Mutations in an antibody Fv against the copper chaperone CopZ

Target, copper chaperone CopZ: MKQQFSIEGMSCNHCAARVEETVSALDGVQKVKVNLKKANGTVKFDETKVQSEKICQAINGLGYKAEVI

Starting Fv, with each chain numbered sequentially: VH: EVKLVESGGGLVQPGGSLSLSCAASGFTFSKHYMTWVRQPPGKALEWLALILSKKMKETTEYSASVKGRFTISRDNSQSILYLQMNALRAEDSATYYCTRPLTHSYYMAYWGQGTTLTVSS VL: DIQMTQSPASLSVSVGETVTITCRATKNIYYGLAWYQQKQGRSPQLLVYAADRLVDGVPSRFSGSGSGTQFSLRINSLQSEDFGNYYCQHGRGFPLTFGGGTKLEIK

Predicted structure:
């Protein structure tokens, strides 16, 4: 499954990489691409192992605000 | 068990230099961000510097109060964090804490006991 | 830079009371706030991160809330071990800054 997320609050050169590392560590996530400039990310994942809500919660745990779009 | 032990504090004259170290154990050191935070006697906490993980190229960030005078560095093979402090001033007198944030974050989850620096003539 | 304003600066309360400490950021930090407890002569301890997430082992009488620029730490049914200093800290970006602290004293 492939899903796009808005990600607000990323303001530093390393923010995209932090989100990518955090989301990639979730079991079932296959691919993550974060665009700092557009404040979004695309995640490819196995929906039998992880849900979009858990992906949002992982990003929010860094202090950002993530929503499915 | 995550453990952080600072050392190297002491008494220094103004304009002097001192190097602090922090021995880390109980986790894969190179995979974590590390920070230094200080606290002058009876005062609030102040973040000083952060160094990223090996994978993120160990990039550094500094507070304005210490930029240009202090250098954060790490030895991943020995699991030691360093703070080189130059051009010391009386206002640098504080307890210095080595901290490890939660993974990929800037929330300081693990703290050492602190080491005390006094800058006095 | 983002400044953190913490209030009150000090509070004198009795065991069993409910306490709320507030923290305000000068810019939107979304959920990017942590709370720390520091007992006299001890290192700080992380209580709450990402505004409302309680660290494992922290008693459930502690709770964090807020987002954006306004945040609170609530301590229900205060215990004798809860007295000390409390600090907020933003983690949105650099520099990282702490609030000025709140001293919680026994009445």
């Amino acid at each position: 499954m492939k899903q796009q997320f808005s990600i607000e609050g990323m303001s530093c050169n390393h923010c995209a990489a932090r989100v990518e590392e955090t989301v990639s560590a979730l079991d079932g996530v296959q691919k993550v691409k974060v665009n700092l400039k557009k404040a979004n990310g695309t995640v490819k994942f196995d929906e039998t192992k992880v849900q979009s809500e858990k992906i949002c919660q992982a990003i929010n745990g860094l202090g950002y605000k993530a929503e499915v779009i | 068990e995550v453990k952080l032990v600072e050392s190297g504090g002491g008494l220094v004259q103004p304009g002097g230099s001192l190097s602090l170290s922090c021995a880390a154990s109980g986790f894969t050191f190179s995979k974590h961000y590390m920070t230094w935070v200080r606290q002058p006697p009876g005062k609030a906490l102040e973040w000083l510097a952060l160094i990223l993980s090996k994978k993120m190229k160990e990039t550094t960030e500094y507070s304005a109060s210490v930029k240009g005078r202090f250098t954060i560095s790490r030895d991943n093979s020995q699991s030691i964090l360093y703070l080189q402090m130059n051009a010391l001033r009386a206002e640098d007198s504080a307890t210095y804490y080595c901290t490890r944030p939660l993974t990929h974050s800037y929330y300081m989850a693990y703290w050492g006991q602190g080491t005390t620096l006094t800058v006095s003539s | 830079d983002i400044q953190m304003t913490q209030s009150p600066a000090s509070l004198s309360v009795s065991v069993g009371e409910t306490v709320t400490i507030t923290c305000r950021a000068t810019k939107n930090i979304y959920y990017g706030l942590a709370w720390y407890q520091q007992k006299q002569g001890r290192s700080p301890q992380l209580l709450v991160y990402a505004a409302d997430r309680l660290v494992d082992g922290v008693p459930s009488r502690f709770s964090g809330s807020g987002s954006g620029t306004q945040f609170s730490l609530r301590i229900n049914s205060l215990q004798s071990e809860d007295f000390g200093n409390y600090y907020c800290q933003h983690g949105r970006g650099f520099p990282l800054t702490f609030g000025g602290g709140t001293k919680l004293e026994i009445k």

All structures and binding effects described here are predictions from modelled interfaces, not measurements.

1. Given heavy Y106L/light Y30I, the binder is predicted to bind the target better than the starting design. In CDR-H3, heavy Leu106 packs against target Arg18 as the tyrosine did, which suggests that an aliphatic side chain suffices there. In CDR-L1, light Ile30 keeps target Glu8 and Lys65 and exchanges Gly9 for Tyr64. Light Arg53 gains contact with target Gly61, while light Gly32 loses its backbone hydrogen bond to target Gly63. Neither mutation can be credited alone, and the pair becomes the baseline.

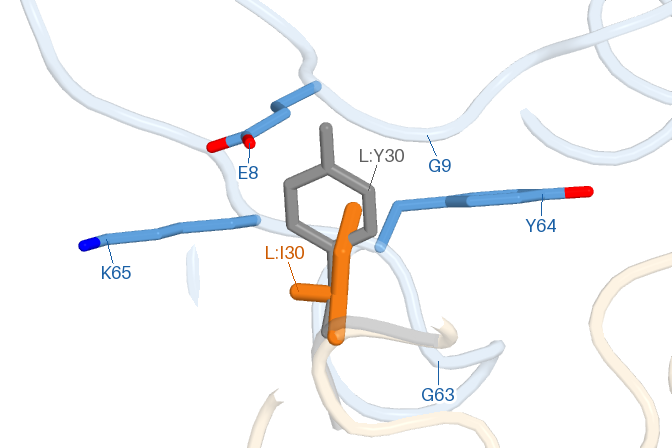
Light Y30I beside target Glu8, Gly9, Gly63, Tyr64 and Lys65, with the old side chain gray, the new one orange and the target blue. Throughout, dashed lines are the polar contacts of just the one model drawn; the text follows the consensus of the predictions, so the two can differ.

2. The heavy T59D/L106Q variant's predicted engagement with the target falls sharply. Heavy Asp59, in CDR-H2, still lies against target His14, and heavy Gln106 replaces packing on target Arg18 with a hydrogen bond. The pose shifts, heavy Lys55 loses its packing and salt bridge with target Glu21, and heavy His104 loses its backbone hydrogen bond to Arg18. Either increase in polarity could be responsible, and the baseline stands.

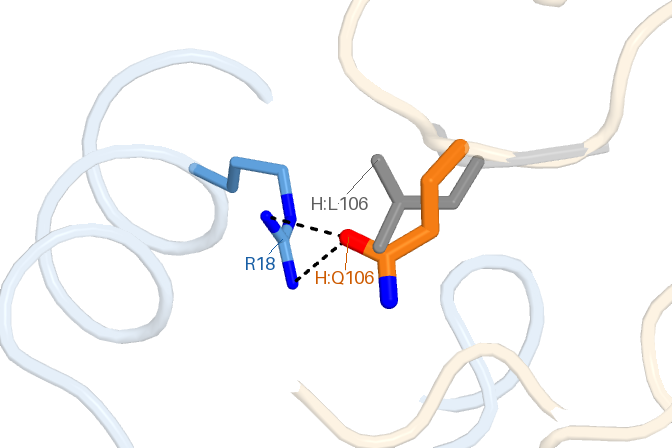
Heavy L106Q with target Arg18.

3. Engagement of the target by the heavy L52M variant is expected to stay about the same. Methionine rests on target His14 as leucine did, and heavy Met56, also in CDR-H2, gains contact with target His14 and Ala17. The histidine ring appears to accept either hydrophobic partner. The baseline keeps Leu52.

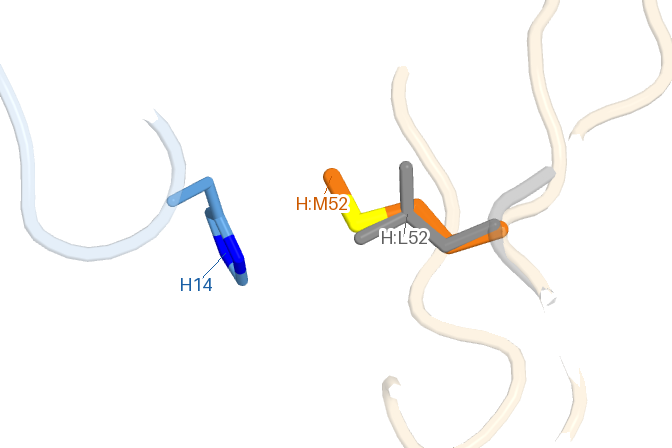
Heavy L52M with target His14.

4. Against the target, the heavy S105E/L106A variant is predicted to perform far worse than the baseline. Heavy Ser105 only grazes target Leu62 in the baseline, and heavy Leu106 packs on target Arg18. The variant cannot be placed with confidence, so its contacts are unknown. A charge near Leu62 and a smaller surface against Arg18 are both plausible costs. Neither mutation is kept.

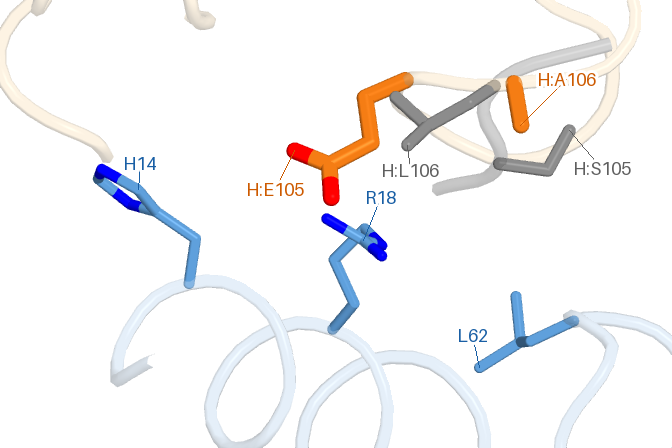
Heavy S105E/L106A laid onto the earlier design's pose, with target His14, Arg18 and Leu62.

5. With heavy K55Y, the binder will likely bind the target about as well as before. This CDR-H2 lysine both packs on target Glu21 and forms a salt bridge with it, whereas tyrosine retains only the packing. Heavy Met56 gains contact with target Ala17. The charge pair seems to contribute little, perhaps because water competes for both partners. The baseline is unchanged.

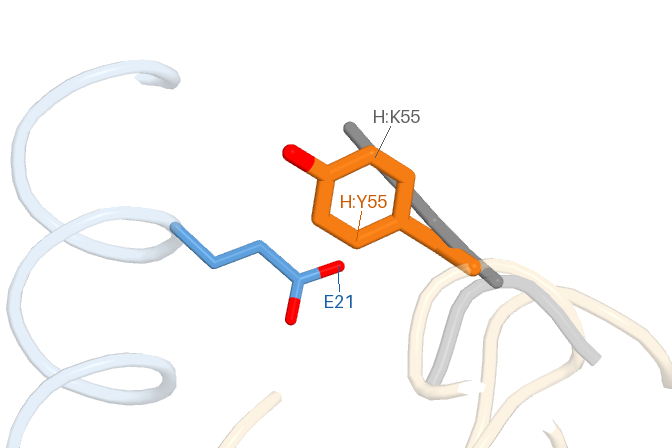
Heavy K55Y with target Glu21.

6. The heavy K55N variant's engagement with the target likely remains about steady. The shorter asparagine gives up the salt bridge and hardly reaches target Glu21, while heavy Met56 now packs on both target Ala17 and Glu21. The neighbouring methionine may compensate, and the lysine again looks dispensable. With no gain, Lys55 stays in the baseline.

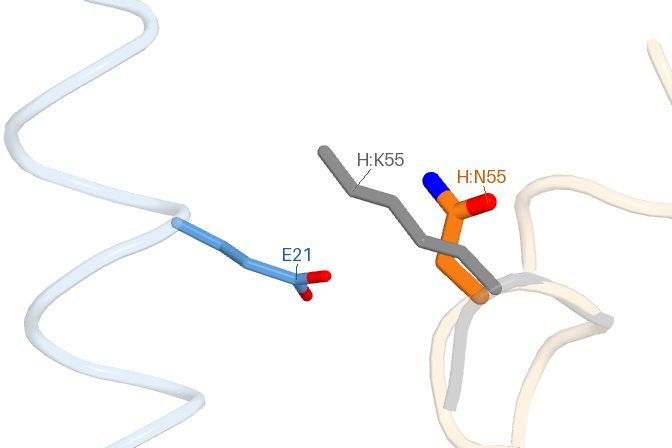
Heavy K55N with target Glu21.

7. Engagement of the target by the heavy T103G variant is predicted to strengthen. Neither threonine nor glycine makes steady contact with the target from this CDR-H3 position, and the only gain is heavy Met56 packing on target Ala17. That contact also appears in variants that do not improve, so it is a poor explanation. Glycine may let the loop adopt a more suitable backbone shape. The variant becomes the baseline.

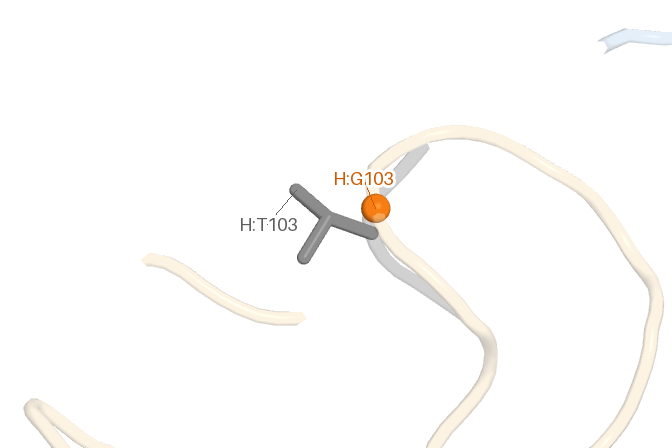
Heavy T103G, with no target residue close enough to be drawn.

8. Against the target, the light I30G variant is expected to do far worse than the baseline. Light Ile30 packs on the target strand residues Glu8 and Lys65, whereas glycine loses both and merely brushes target Gly63. This single mutation suggests that the position needs a side chain to cover that surface, although added loop flexibility may also contribute. Ile30 is retained.

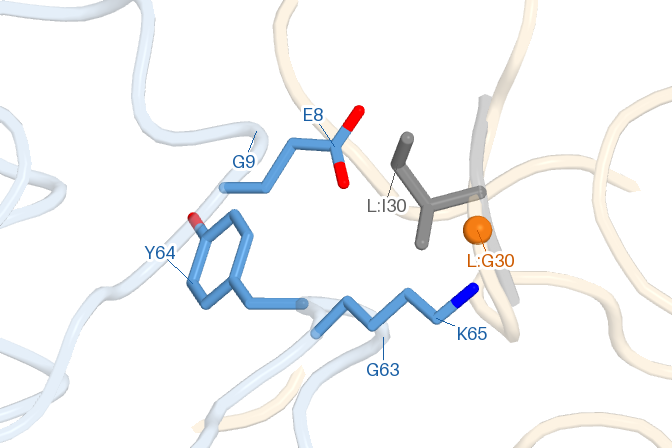
Light I30G with target Glu8, Gly9, Gly63, Tyr64 and Lys65.

9. If given light G32Q, the binder will likely bind the target much less well. Where this CDR-L1 glycine only skims target Gly63, glutamine packs on Gly63 and Tyr64. Light Arg92 gains a backbone hydrogen bond to target Ser11, but light Tyr31 loses target Asn60. Despite the added contacts, a side chain here probably crowds the close approach of CDR-L1 to the target loop. The baseline keeps Gly32.

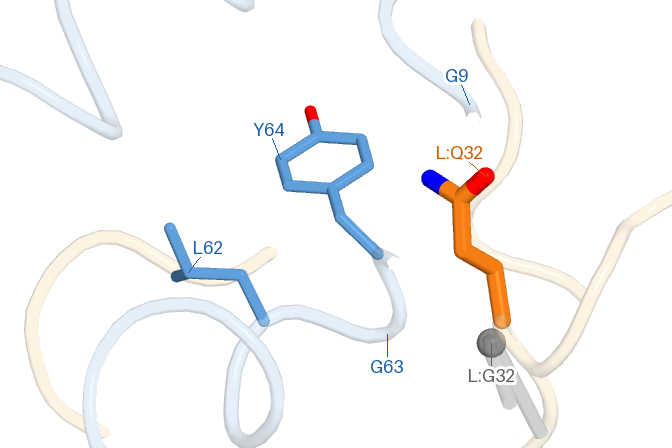
Light G32Q with target Gly9, Leu62, Gly63 and Tyr64.

10. The heavy S105Y/light A50V variant's predicted engagement with the target drops steeply. In the baseline, heavy Ser105 lightly touches target Arg18 and Leu62, and light Ala50, in CDR-L2, sits against target Gly61. No reliable pose emerges for the variant. Both mutations enlarge small residues near the target, so crowding is plausible at either site. Neither is carried forward.

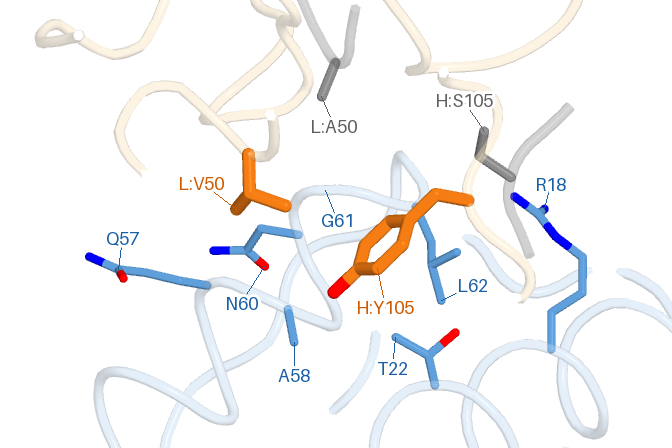
Heavy S105Y/light A50V with target Arg18, Thr22, Gln57, Asn60, Gly61 and Leu62.

11. Engagement of the target by the heavy K55L/light I30H variant is predicted to weaken greatly. Heavy Leu55 loses the salt bridge and most contact with target Glu21, while light His30 packs on target Glu8 and Lys65 as isoleucine did. Heavy Met56 gains target Glu21, and heavy Glu61 gains target His14. These contacts do not explain the decline. The earlier tolerance at heavy position 55 casts suspicion on the histidine, but neither mutation is tested alone. The baseline stands.

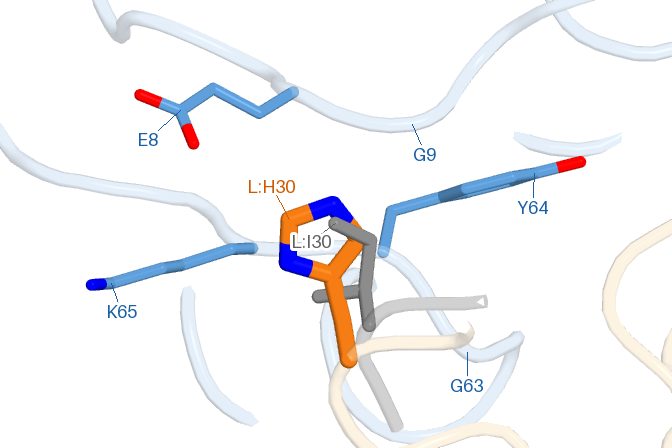
Light I30H with target Glu8, Gly9, Gly63, Tyr64 and Lys65.

12. Against the target, the light F94N variant is predicted to perform worse than the baseline. Light Phe94, in CDR-L3, makes marginal contact with target His14, and asparagine makes no steady contact with the target. A large nonpolar side chain may help shelter the histidine or support the binder's own loops. Phe94 is retained.

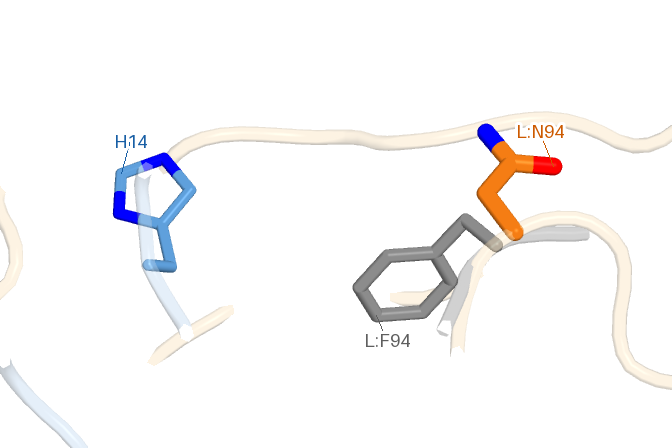
Light F94N with target His14.

13. Given heavy S105N/light F94S, the binder is expected to bind the target far worse. Heavy Asn105 packs on target Leu62, which serine only grazed, but heavy Tyr107 loses its packing there. Light Ser94 loses the slight contact with target His14. Heavy Tyr33 takes up a hydrogen bond to target Glu21 as heavy Lys55 lets go, and light Arg92 gains target Gly63 and a backbone hydrogen bond to target Arg18. The new polar contacts apparently fail to offset the lost nonpolar ones, and neither mutation is kept.

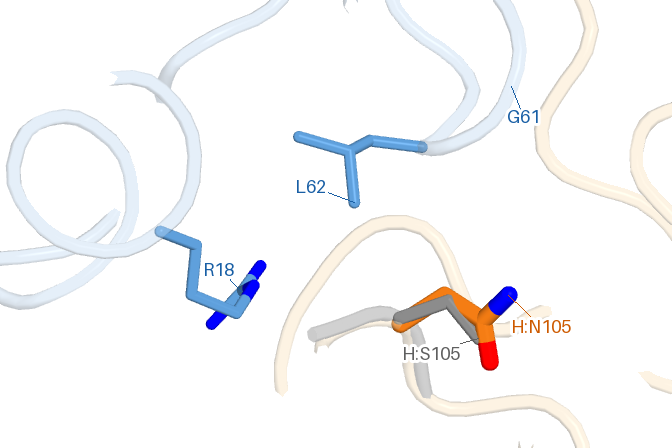
Heavy S105N with target Arg18, Gly61 and Leu62.

14. The heavy Y107F/light I30Q variant's engagement with the target likely intensifies. In CDR-H3, heavy Phe107 keeps the packing on target Leu62 but lacks tyrosine's hydrogen bond to that residue's backbone. Light Gln30 adds target Tyr64 to Glu8 and Lys65, and its flexible, polar side chain plausibly suits these charged neighbours. Light Gly32 regains its backbone hydrogen bond to target Gly63, while heavy Ser105 packs on target Leu62 and heavy Met56 on target Arg18. The mutations' contributions cannot be separated, and both enter the baseline.

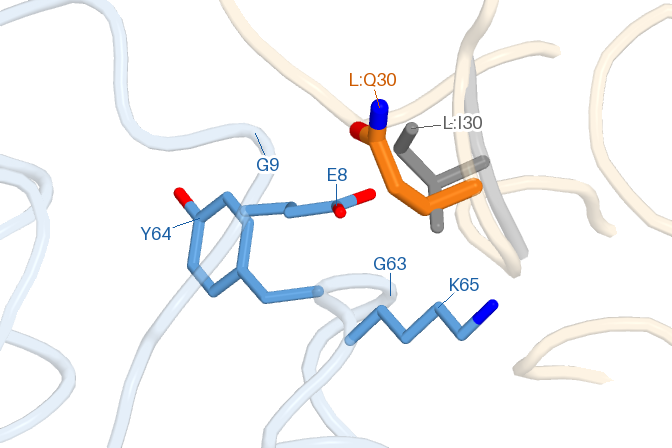
Light I30Q with target Glu8, Gly9, Gly63, Tyr64 and Lys65.

15. Engagement of the target by the light F94L variant is predicted to persist essentially unchanged. Light Phe94 packs on target His14 in the current baseline, and leucine does likewise. Light Arg92 adds a backbone hydrogen bond to target Arg18. Set against the asparagine and serine variants, this suggests that hydrophobic bulk matters more than an aromatic ring. The baseline keeps Phe94.

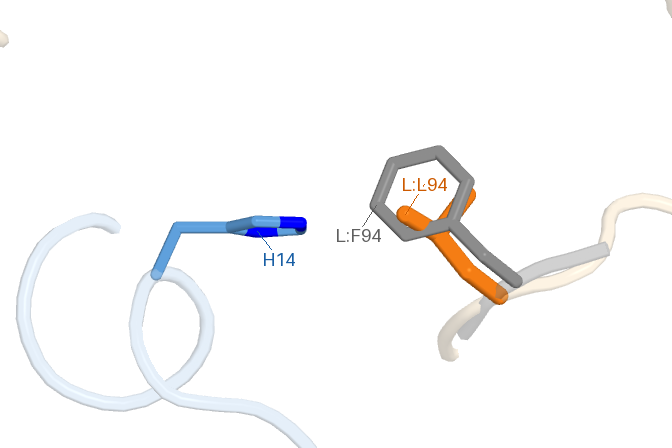
Light F94L with target His14.

16. Against the target, the heavy Y33R/light Q30P variant is expected to fall far below the baseline. In CDR-H1, heavy Arg33 packs on target Arg18 as tyrosine did, but brings like charges together. It forms a salt bridge with target Glu21, while heavy Lys55 loses Glu21 and heavy Met56 loses target Ala17. Light Pro30 keeps glutamine's partners and adds target Gly9, light Asn28 hydrogen-bonds to target Glu8, and heavy His104 reaches target Thr22. Charge repulsion is a likely cost, though proline may also strain CDR-L1. The baseline stands.

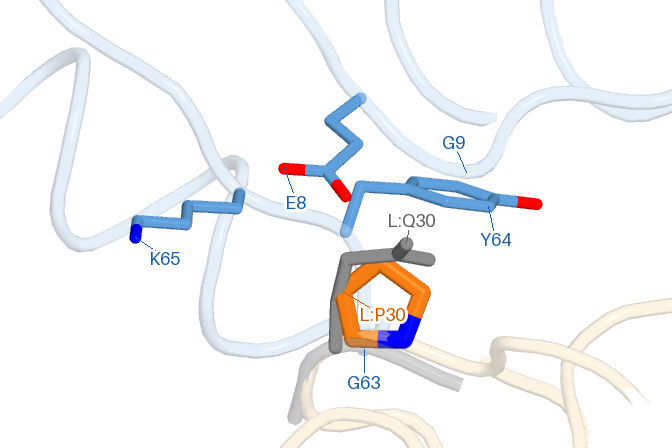
Light Q30P with target Glu8, Gly9, Gly63, Tyr64 and Lys65.

17. With heavy Y33R/light R53K, the binder will likely bind the target much more weakly. Heavy Arg33 again sits close to target Arg18 and pairs with target Glu21, with the same changes at heavy Lys55, Met56 and His104. In CDR-L2, light Lys53 packs on target Gly61 but loses arginine's hydrogen bonds to target Gln57, including one to its backbone. The repeated decline implicates heavy Arg33, although the lost bonds may also matter. Neither mutation is kept.

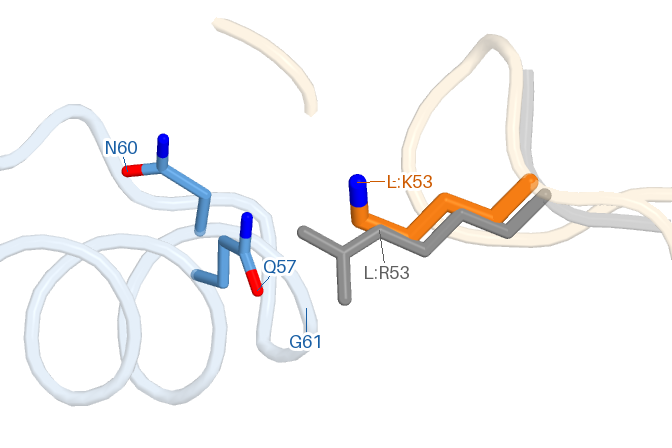
Light R53K with target Gln57, Asn60 and Gly61.

18. The heavy Y33H/light G91N variant's predicted engagement with the target fades markedly. In the baseline, heavy Tyr33 packs on target Arg18, and light Gly91, in CDR-L3, just touches target Leu62. The variant's pose is too uncertain to assign contacts. Histidine may cover the arginine less well, or asparagine may not fit in place of glycine. The baseline is unchanged.

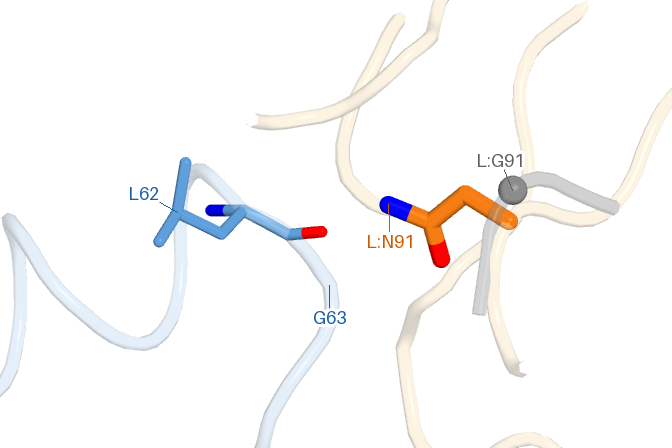
Heavy Y33H/light G91N laid onto the earlier design's pose, with target Leu62 and Gly63.

The best design overall is variant 14, which carries heavy T103G/Y106L/Y107F and light Y30Q. Its interface is modelled with confidence, and it is predicted to bind far better than the starting design.

Final Fv: VH: EVKLVESGGGLVQPGGSLSLSCAASGFTFSKHYMTWVRQPPGKALEWLALILSKKMKETTEYSASVKGRFTISRDNSQSILYLQMNALRAEDSATYYCTRPLGHSLFMAYWGQGTTLTVSS VL: DIQMTQSPASLSVSVGETVTITCRATKNIQYGLAWYQQKQGRSPQLLVYAADRLVDGVPSRFSGSGSGTQFSLRINSLQSEDFGNYYCQHGRGFPLTFGGGTKLEIK

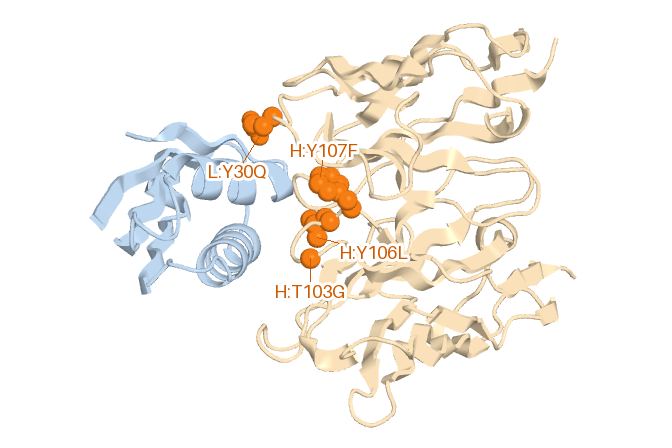
The whole final complex, with the target pale blue, the binder pale orange and side chains that differ from the start as orange spheres.

On the target helix bearing His14 and Arg18, the predictions favor uncharged packing partners. Heavy Tyr33 and Leu106 cover Arg18, and heavy His104 adds a backbone hydrogen bond. His14 is served by leucine or methionine at heavy 52 and phenylalanine or leucine at light 94. The salt bridge from heavy 55 to target Glu21 appears optional, and glycine is favored at heavy 103, which makes no steady contact.

Along target residues 57 to 65, the predictions favor a close fit. Heavy Phe107 packs on Leu62 without needing a hydroxyl, light Arg53 hydrogen-bonds to Gln57, and light Tyr31 and Gly32 pair with the Gly63 backbone. Light 30 needs a side chain that reaches target Glu8 and Lys65, with isoleucine and glutamine each appearing in an improved variant.

The predictions most clearly disfavor glycine at light 30, glutamine at light 32 and a small polar residue at light 94. Evidence from paired mutations also argues, less firmly, against positive charge beside target Arg18, polar or shortened side chains at heavy 106, and enlarging heavy Ser105, light Ala50 or light Gly91.